A binder for this site on a RelE family toxin, from a Burkholderiaceae type II toxin-antitoxin system, faces mixed chemistry. Nonpolar side chains lie among charged ones across strands and loops, so burying the former risks stripping water from the latter.

Target sequence: MKTCELKFHPVAKNEWYELDAEVRRQMKKKLGERLKNPHVKSARLRDMPGCFYKIKLKTVGYRLVYEVVGEDAEIVVWAIGKRERNQAYLSAKRRTDSVG

Starting minibinder, 92 residues: QKKSKKEIFKELFLRAFRKLIREEFSGGELYKKRKKAKKKKQKKIEKEFYRRIKRDVERDFRREYGGDLEELRRYLRKKKRSIRRFLRDIYD

Here is the predicted structure of the unmutated complex.
């Protein structure tokens, strides 16, 4: 089977290079698996008109969104970001920032 | 081969959605507002995402195909939930 061609939206490319090395390594491994088999049912963003999928790195809280495009099965990475899970943490950070 | 109305609606929606992602997903003003907002305001901001997509799709459909918007509007209403779910999956 042929491996998908990989492309990044320019902003997602910046986000990729802003990852620390360990997070990038883990994400690269998962993305490599998706390039060989991009249509992962459990990771699909349902009810979308395109074929959008997510990769989650549960232990470090990062996620990546990609789209499978074209008959040649290109993957376009649209976004990479850290998942925010704790509103108490966000509220505390805002209070310390507002004092400074 | 002839494109069905649903194929046309999907193409226009996807075009508008990709544009919105590029403009807002990776640090856009509307997305930043949503992240900072309390839950009540988050729903209002999510509605703004939908309204921008709806506006672009309706404009493009009228320009490129002409005709009645009623079926298109019905299709777009079904996509509201999809947009909300996408935003939650990415940044909540």
């Amino acid at each position: 089977m042929k491996t998908c061609e990989l492309k990044f939206h320019p902003v997602a490319k910046n986000e990729w290079y802003e990852l620390d090395a360990e997070v990038r390594r883990q994400m690269k491994k998962k993305l490599g698996e998706r390039l060989k088999n991009p249509h992962v049912k459990s990771a699909r963003l349902r009810d979308m008109p395109g074929c959008f999928y997510k990769i989650k790195l549960k232990t470090v809280g990062y996620r990546l969104v990609y789209e499978v495009v074209g008959e040649d099965a290109e993957i376009v990475v649209w976004a990479i970001g850290k998942r925010e899970r704790n509103q108490a943490y966000l509220s505390a950070k805002r209070r310390t920032d507002s004092v400074g | 081969q002839k494109k069905s109305k649903k194929e046309i609606f999907k193409e226009l929606f996807l075009r508008a959605f990709r544009k919105l992602i590029r403009e807002e997903f990776s640090g856009g003003e509307l997305y930043k507002k949503r992240k900072k907002a309390k839950k009540k305001k988050q729903k209002k901001i999510e509605k703004e995402f939908y309204r921008r997509i709806k506006r672009d799709v309706e404009r493009d459909f009228r320009r490129e195909y002409g005709g009645d918007l009623e079926e298109l509007r019905r299709y777009l209403r079904k996509k509201k939930r999809s947009i909300r779910r996408f935003l939650r999956d990415i940044y909540d």

All structures and outcomes here are computed, not measured. Substitutions are always in the binder, which serves as our working design, and the contact partners named for them belong to the target.

R22, in helix 1, rests on target H9 and W78, while Y91, in helix 4, grazes R63. What is your call on R22K with Y91F: keep, cut or indifferent?

Prediction: Cut; modelled binding worsens. No reliable pose emerges, so contacts cannot explain the loss or apportion it between the substitutions.

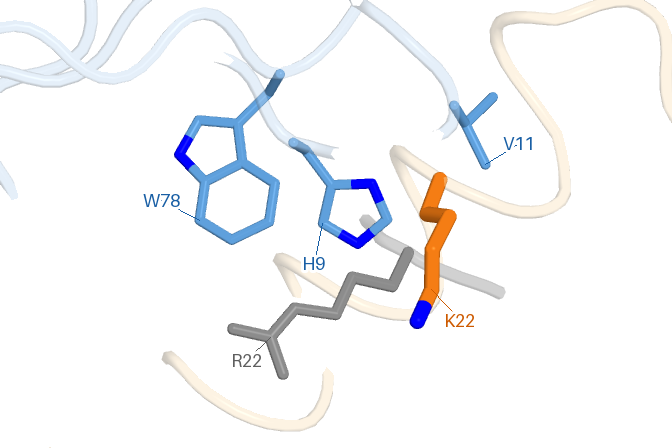
R22K beside target H9, V11 and W78, with the old side chain gray, the new one orange and target residues blue. These views use one predicted model apiece and draw its polar contacts as dashes; the text counts only contacts that most of the models share.

K36, in helix 2, brushes target R94; I90, in helix 4, meets V65 and hydrogen-bonds through its backbone to R63. Do K36L and I90L make a better binder?

Prediction: No, it is expected to bind about the same. L36 reaches target Y89, while L90 keeps the backbone bond but leaves V65. Gains and losses may cancel, and neither substitution is kept.

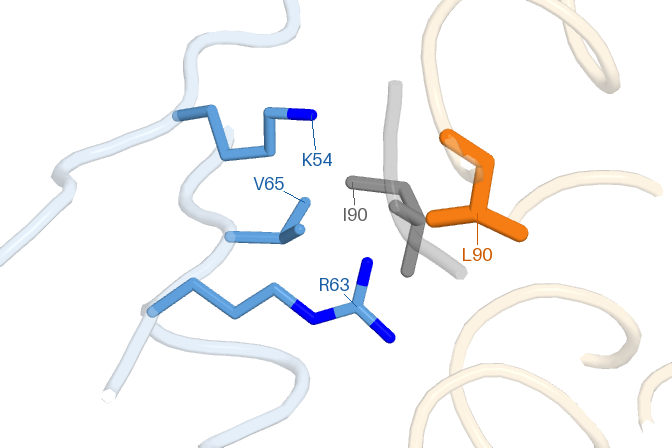
I90L beside target K54, R63 and V65.

F17, in helix 1, lies against target M48 and F52, and F25, in the following loop, against A79. Is F17D with F25Q favourable or unfavourable?

Prediction: Strongly unfavourable for computed binding. The variant finds no dependable pose. Putting polar groups, especially a carboxylate, against nonpolar surface probably costs hydration and returns little.

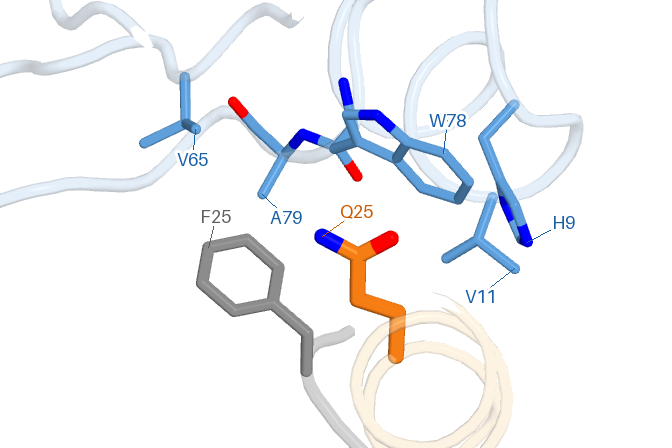
F25Q laid onto the earlier pose, near target H9, V11, V65, W78 and A79.

L14, in helix 1, contacts target F52, and K35, in helix 2, skims E84. Is the L14I, K35H variant likely to gain or lose affinity?

Prediction: It is expected to gain, and becomes the working design. I14 touches target P49 and G50 as well as F52, and H35 settles against E84. Isoleucine branches nearer the backbone, which may suit this loop, though either substitution could be responsible.

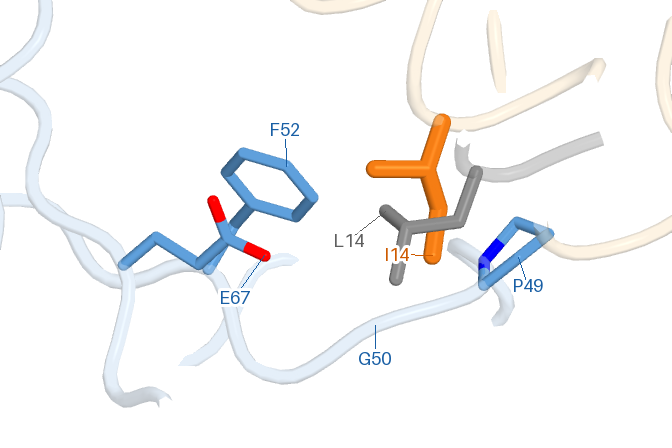
L14I beside target P49, G50, F52 and E67.

I14 now spans target P49, G50 and F52, while R22 lies on H9 and W78. After I14L and R22H, does the binder bind more or less avidly?

Prediction: Far less avidly, as modelled, with no trustworthy pose. The starting design docked with L14, which casts some suspicion on histidine, perhaps too short to replace arginine.

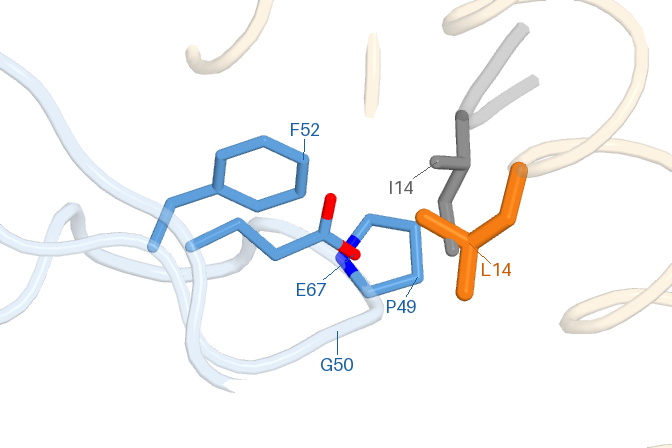
I14L beside target P49, G50, F52 and E67.

I21, in helix 1, touches target F52 and W78, and K79, in helix 4, touches P49. How would you characterise the effect of I21L with K79R?

Prediction: Favourable; computed binding improves, and both are carried forward. L21 adds target V65 to its partners, while R79 stays on P49. Leucine may fit the nonpolar strand surface better, although its contribution is not isolated.

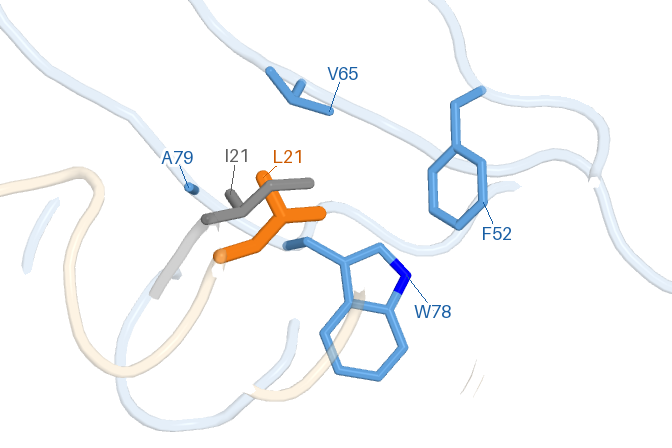
I21L beside target F52, V65, W78 and A79.

K10, in helix 1, grazes target P49 and G50; I14 covers those and F52; H35 hydrogen-bonds to E84. Would you keep, cut or be indifferent to K10R, I14L and H35K?

Prediction: Cut; modelled binding worsens sharply. R10 rests on P49 and K35 forms a salt bridge with E84, but L14 loses G50, and binder F17 leaves target L45. An added ion pair apparently cannot make up for looser packing.

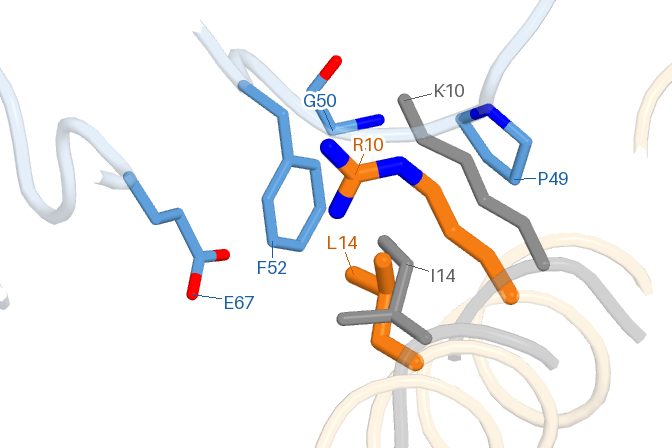
I14L and K10R near target P49, G50, F52 and E67.

In the working design, R22 hydrogen-bonds to target H9 and leans on W78, while Y91 skims R63, R83 and E84. Do R22A and Y91L make a better binder?

Prediction: No, a much worse one is expected. L91 still grazes R63, but A22 loses the hydrogen bond and W78, probably for lack of reach. Helix 4 also loses polar links to target D47 and K56.

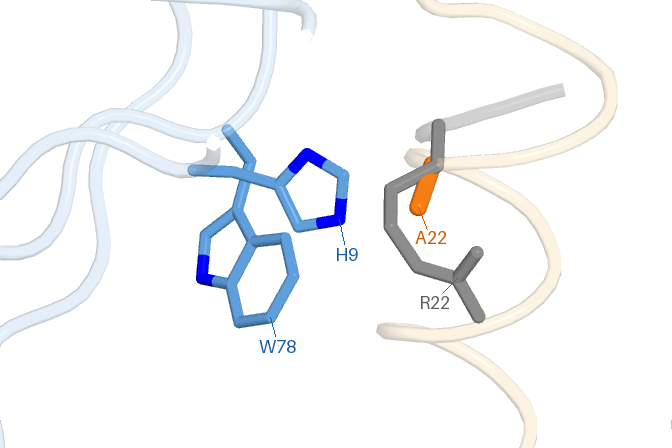
R22A beside target H9 and W78.

H35 bonds to target E84, R79 touches P49, and I90 lies against K54 and R63, its backbone bonding to the latter. Are H35K, R79M and I90F together favourable or unfavourable?

Prediction: Unfavourable for modelled binding. M79 keeps P49, but K35 disengages, and F90 sits on R63 and V65 without the backbone bond. The lost hydrogen bonds may outweigh the new packing.

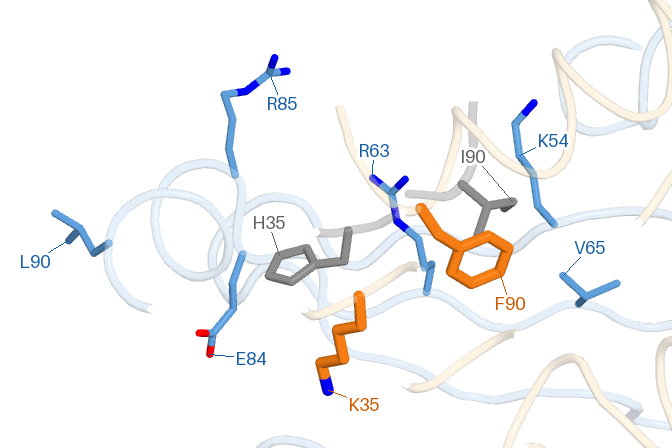
I90F and H35K near target K54, R63, V65 and E84.

I14 sits on target P49, G50 and F52, and I90 on K54 and R63. Is the I14L, I90Y variant likely to gain or lose affinity?

Prediction: A large loss is expected. L14 keeps the same partners, Y90 trades K54 for V65, and binder F17 leaves target L45. These modest shifts do not explain so large a drop.

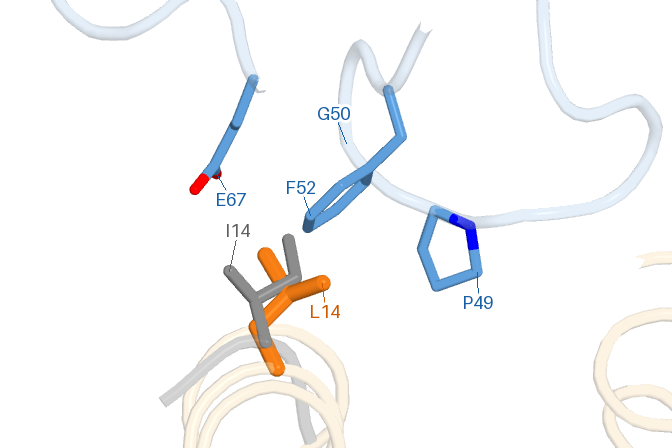
I14L among target P49, G50, F52 and E67.

R22 engages target H9 and W78; F25 now covers R63, V65, A79, I80 and G81; loop residue K38 has no lasting partner. After R22Q, F25Q and K38N, is binding more or less avid?

Prediction: Much less avid, as computed, and no credible pose forms. Glutamine is plausibly a poor replacement for such a well-surrounded ring, though the other substitutions may contribute.

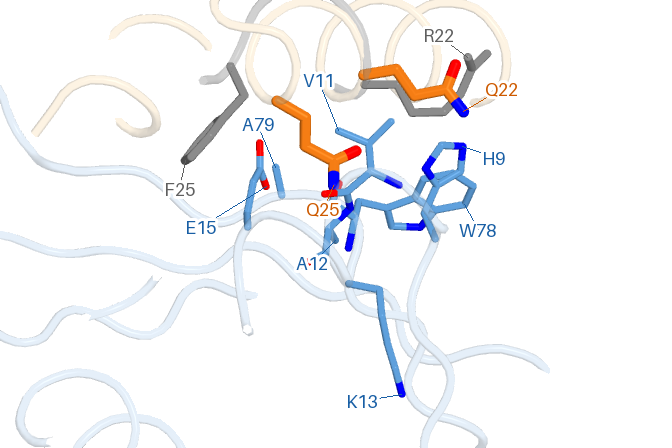
F25Q and R22Q laid onto the earlier pose, near target H9, V11, E15, W78 and A79.

F13, in helix 1, covers target M48 and P49; R85, in helix 4, pairs with D47 close to the like-charged R46. How would you characterise F13Q with R85I?

Prediction: Very unfavourable; modelled binding suffers badly. Q13 retains only P49, I85 disengages, and binder S82 loses its bond to the target D47 backbone. Both the nonpolar and polar holds on this loop seem to loosen.

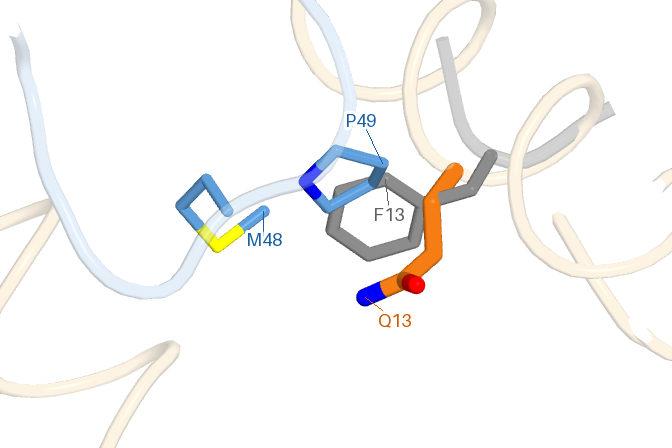
F13Q beside target M48 and P49.

R22 engages target H9 and W78, Y31 in helix 2 has no stable partner, and terminal D92 brushes R83. What is your call on R22Y, Y31M and D92R: keep, cut or indifferent?

Prediction: Keep; computed binding improves, and all three join the working design. Y22 gives up the hydrogen bond but touches V11 alongside H9 and W78, and the R92 backbone bonds to R83. A broad ring may suit that partly aromatic patch, but the credit cannot be divided.

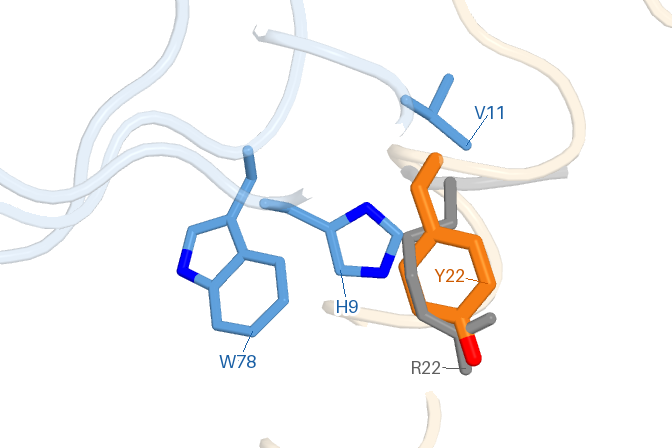
R22Y beside target H9, V11 and W78.

F17 nestles against target L45, M48 and F52, and Y22 against H9, V11 and W78. Do F17Y and Y22F make a better binder?

Prediction: No, a far worse one is predicted, without a reliable pose. One hydroxyl is added and another removed. Burying the new one among nonpolar residues could be costly, though the missing one may matter too.

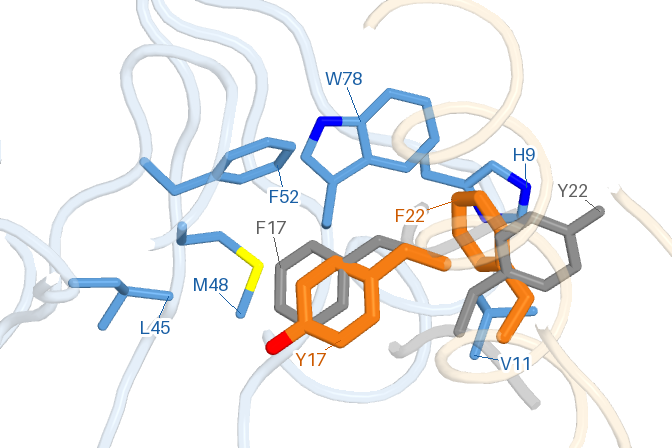
Y22F and F17Y laid onto the earlier pose, near target H9, V11, L45, M48, F52 and W78.

F13 rests on target M48 and P49, and Y22 on H9, V11 and W78. Is F13V with Y22L favourable or unfavourable?

Prediction: Highly unfavourable for computed binding. L22 keeps the same partners, but V13 loses M48, and binder R79 slips off target P49. Valine, like glutamine earlier, may be too small to stand in for the ring at position 13.

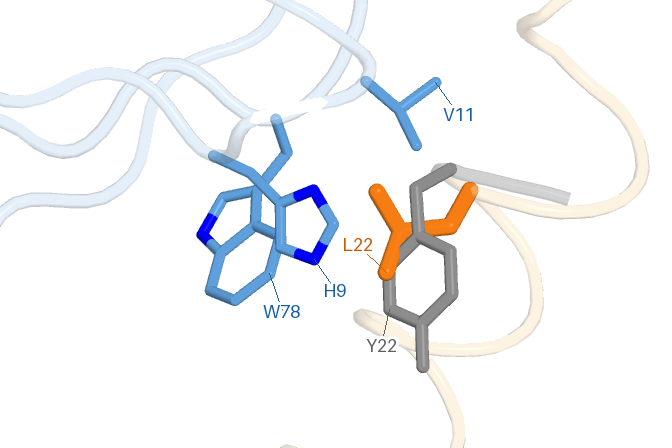
Y22L beside target H9, V11 and W78.

F25 spans target R63, V65 and A79 through G81; S82, in helix 4, touches D47 and M48 and bonds to the D47 backbone. Is the F25A, S82A variant likely to gain or lose affinity?

Prediction: It is expected to lose heavily. A25 touches only V11, and A82 stays in place without its hydrogen bond. Binder L21, Y22 and S26 also lose contacts, suggesting that the F25 ring helps seat its neighbours.

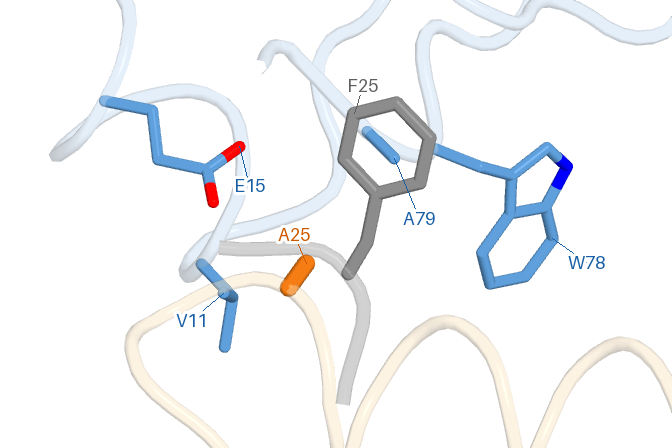
F25A, with the old binder laid onto the new pose, near target V11, E15, W78 and A79.

Loop residue S26 hydrogen-bonds to target E15 and the I80 backbone; R62, in helix 3, has no regular partner; Y91 grazes R63 and R83. After S26P, R62E and Y91F, is binding more or less avid?

Prediction: Far less avid, as modelled. P26 still touches E15 but makes neither bond, while E62 and F91 have no lasting contacts. Proline cannot donate hydrogen bonds and restricts the backbone, which probably contributes.

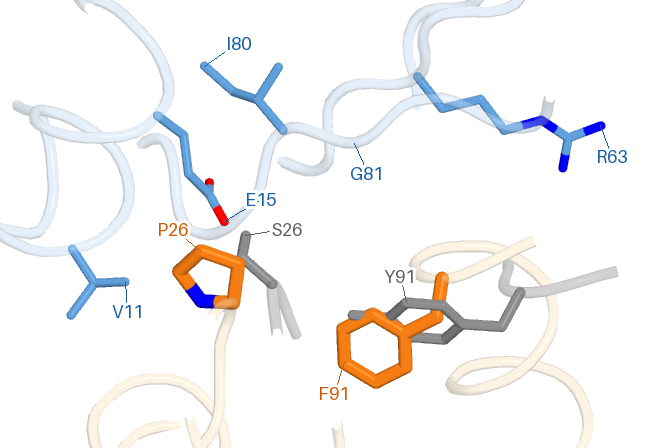
S26P and Y91F near target V11, E15, R63, I80 and G81.

Y22 lies across target H9, V11 and W78, while Y91 lightly meets R63 and R83. How would you characterise Y22K with Y91F?

Prediction: Strongly unfavourable; computed binding suffers, and no convincing pose remains. Flexible, charged lysine may replace the ring poorly. Yet every variant altering Y91 also loses, so that residue may matter more than its contacts suggest.

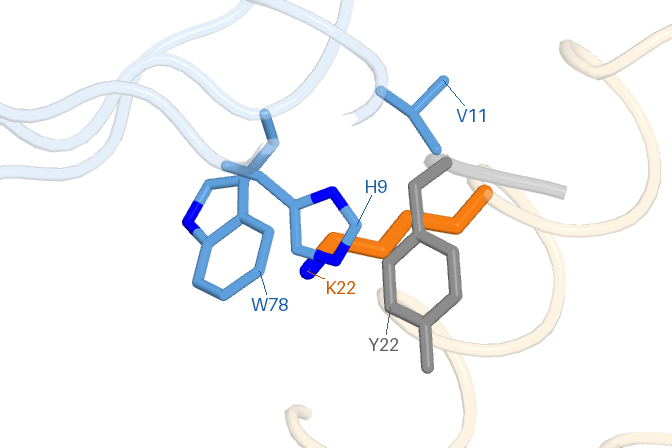
Y22K laid onto the earlier pose, near target H9, V11 and W78.

The best design overall carries L14I, I21L, R22Y, Y31M, K35H, K79R and D92R. Its interface is modelled with confidence, and it is predicted to bind far better than the start.

Final sequence: QKKSKKEIFKELFIRAFRKLLYEEFSGGELMKKRHKAKKKKQKKIEKEFYRRIKRDVERDFRREYGGDLEELRRYLRKRKRSIRRFLRDIYR

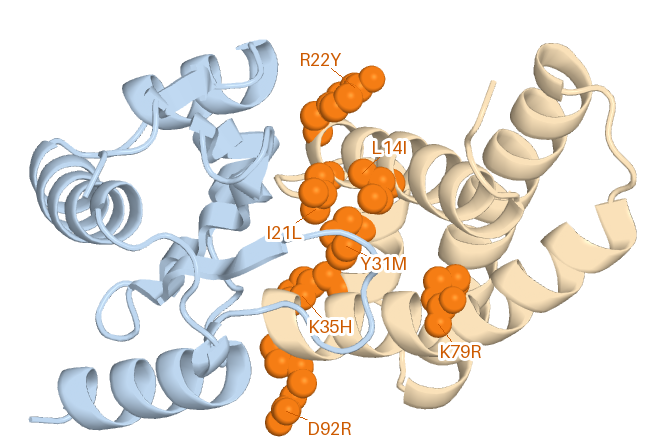
The final complex, with the target pale blue, the binder pale orange and side chains that differ from the start as orange spheres.

The predictions favour a nonpolar core built from binder helix 1 and the following loop: phenylalanine at 13 and 17 around target M48, isoleucine at 14 against P49, G50 and F52, leucine at 21 against F52, V65 and W78, tyrosine at 22 over H9, V11 and W78, and phenylalanine at 25 across the strands near A79.

Around that core they favour polar partners: serine at 26 for target E15 and I80, serine at 82 and arginine at 81 and 85 for D47, and aspartate at 89 for K54 and K56. Binder H35, R79, F86 and I90 add packing, and the R92 backbone reaches target R83.

They disfavour variants that shrink the core phenylalanines or make them polar, restore leucine at 14, remove the serine hydroxyls, put an aromatic ring at 90, or replace Y22 or Y91. Because these substitutions always come in combination, each warning is an inference, firmest where different variants agree.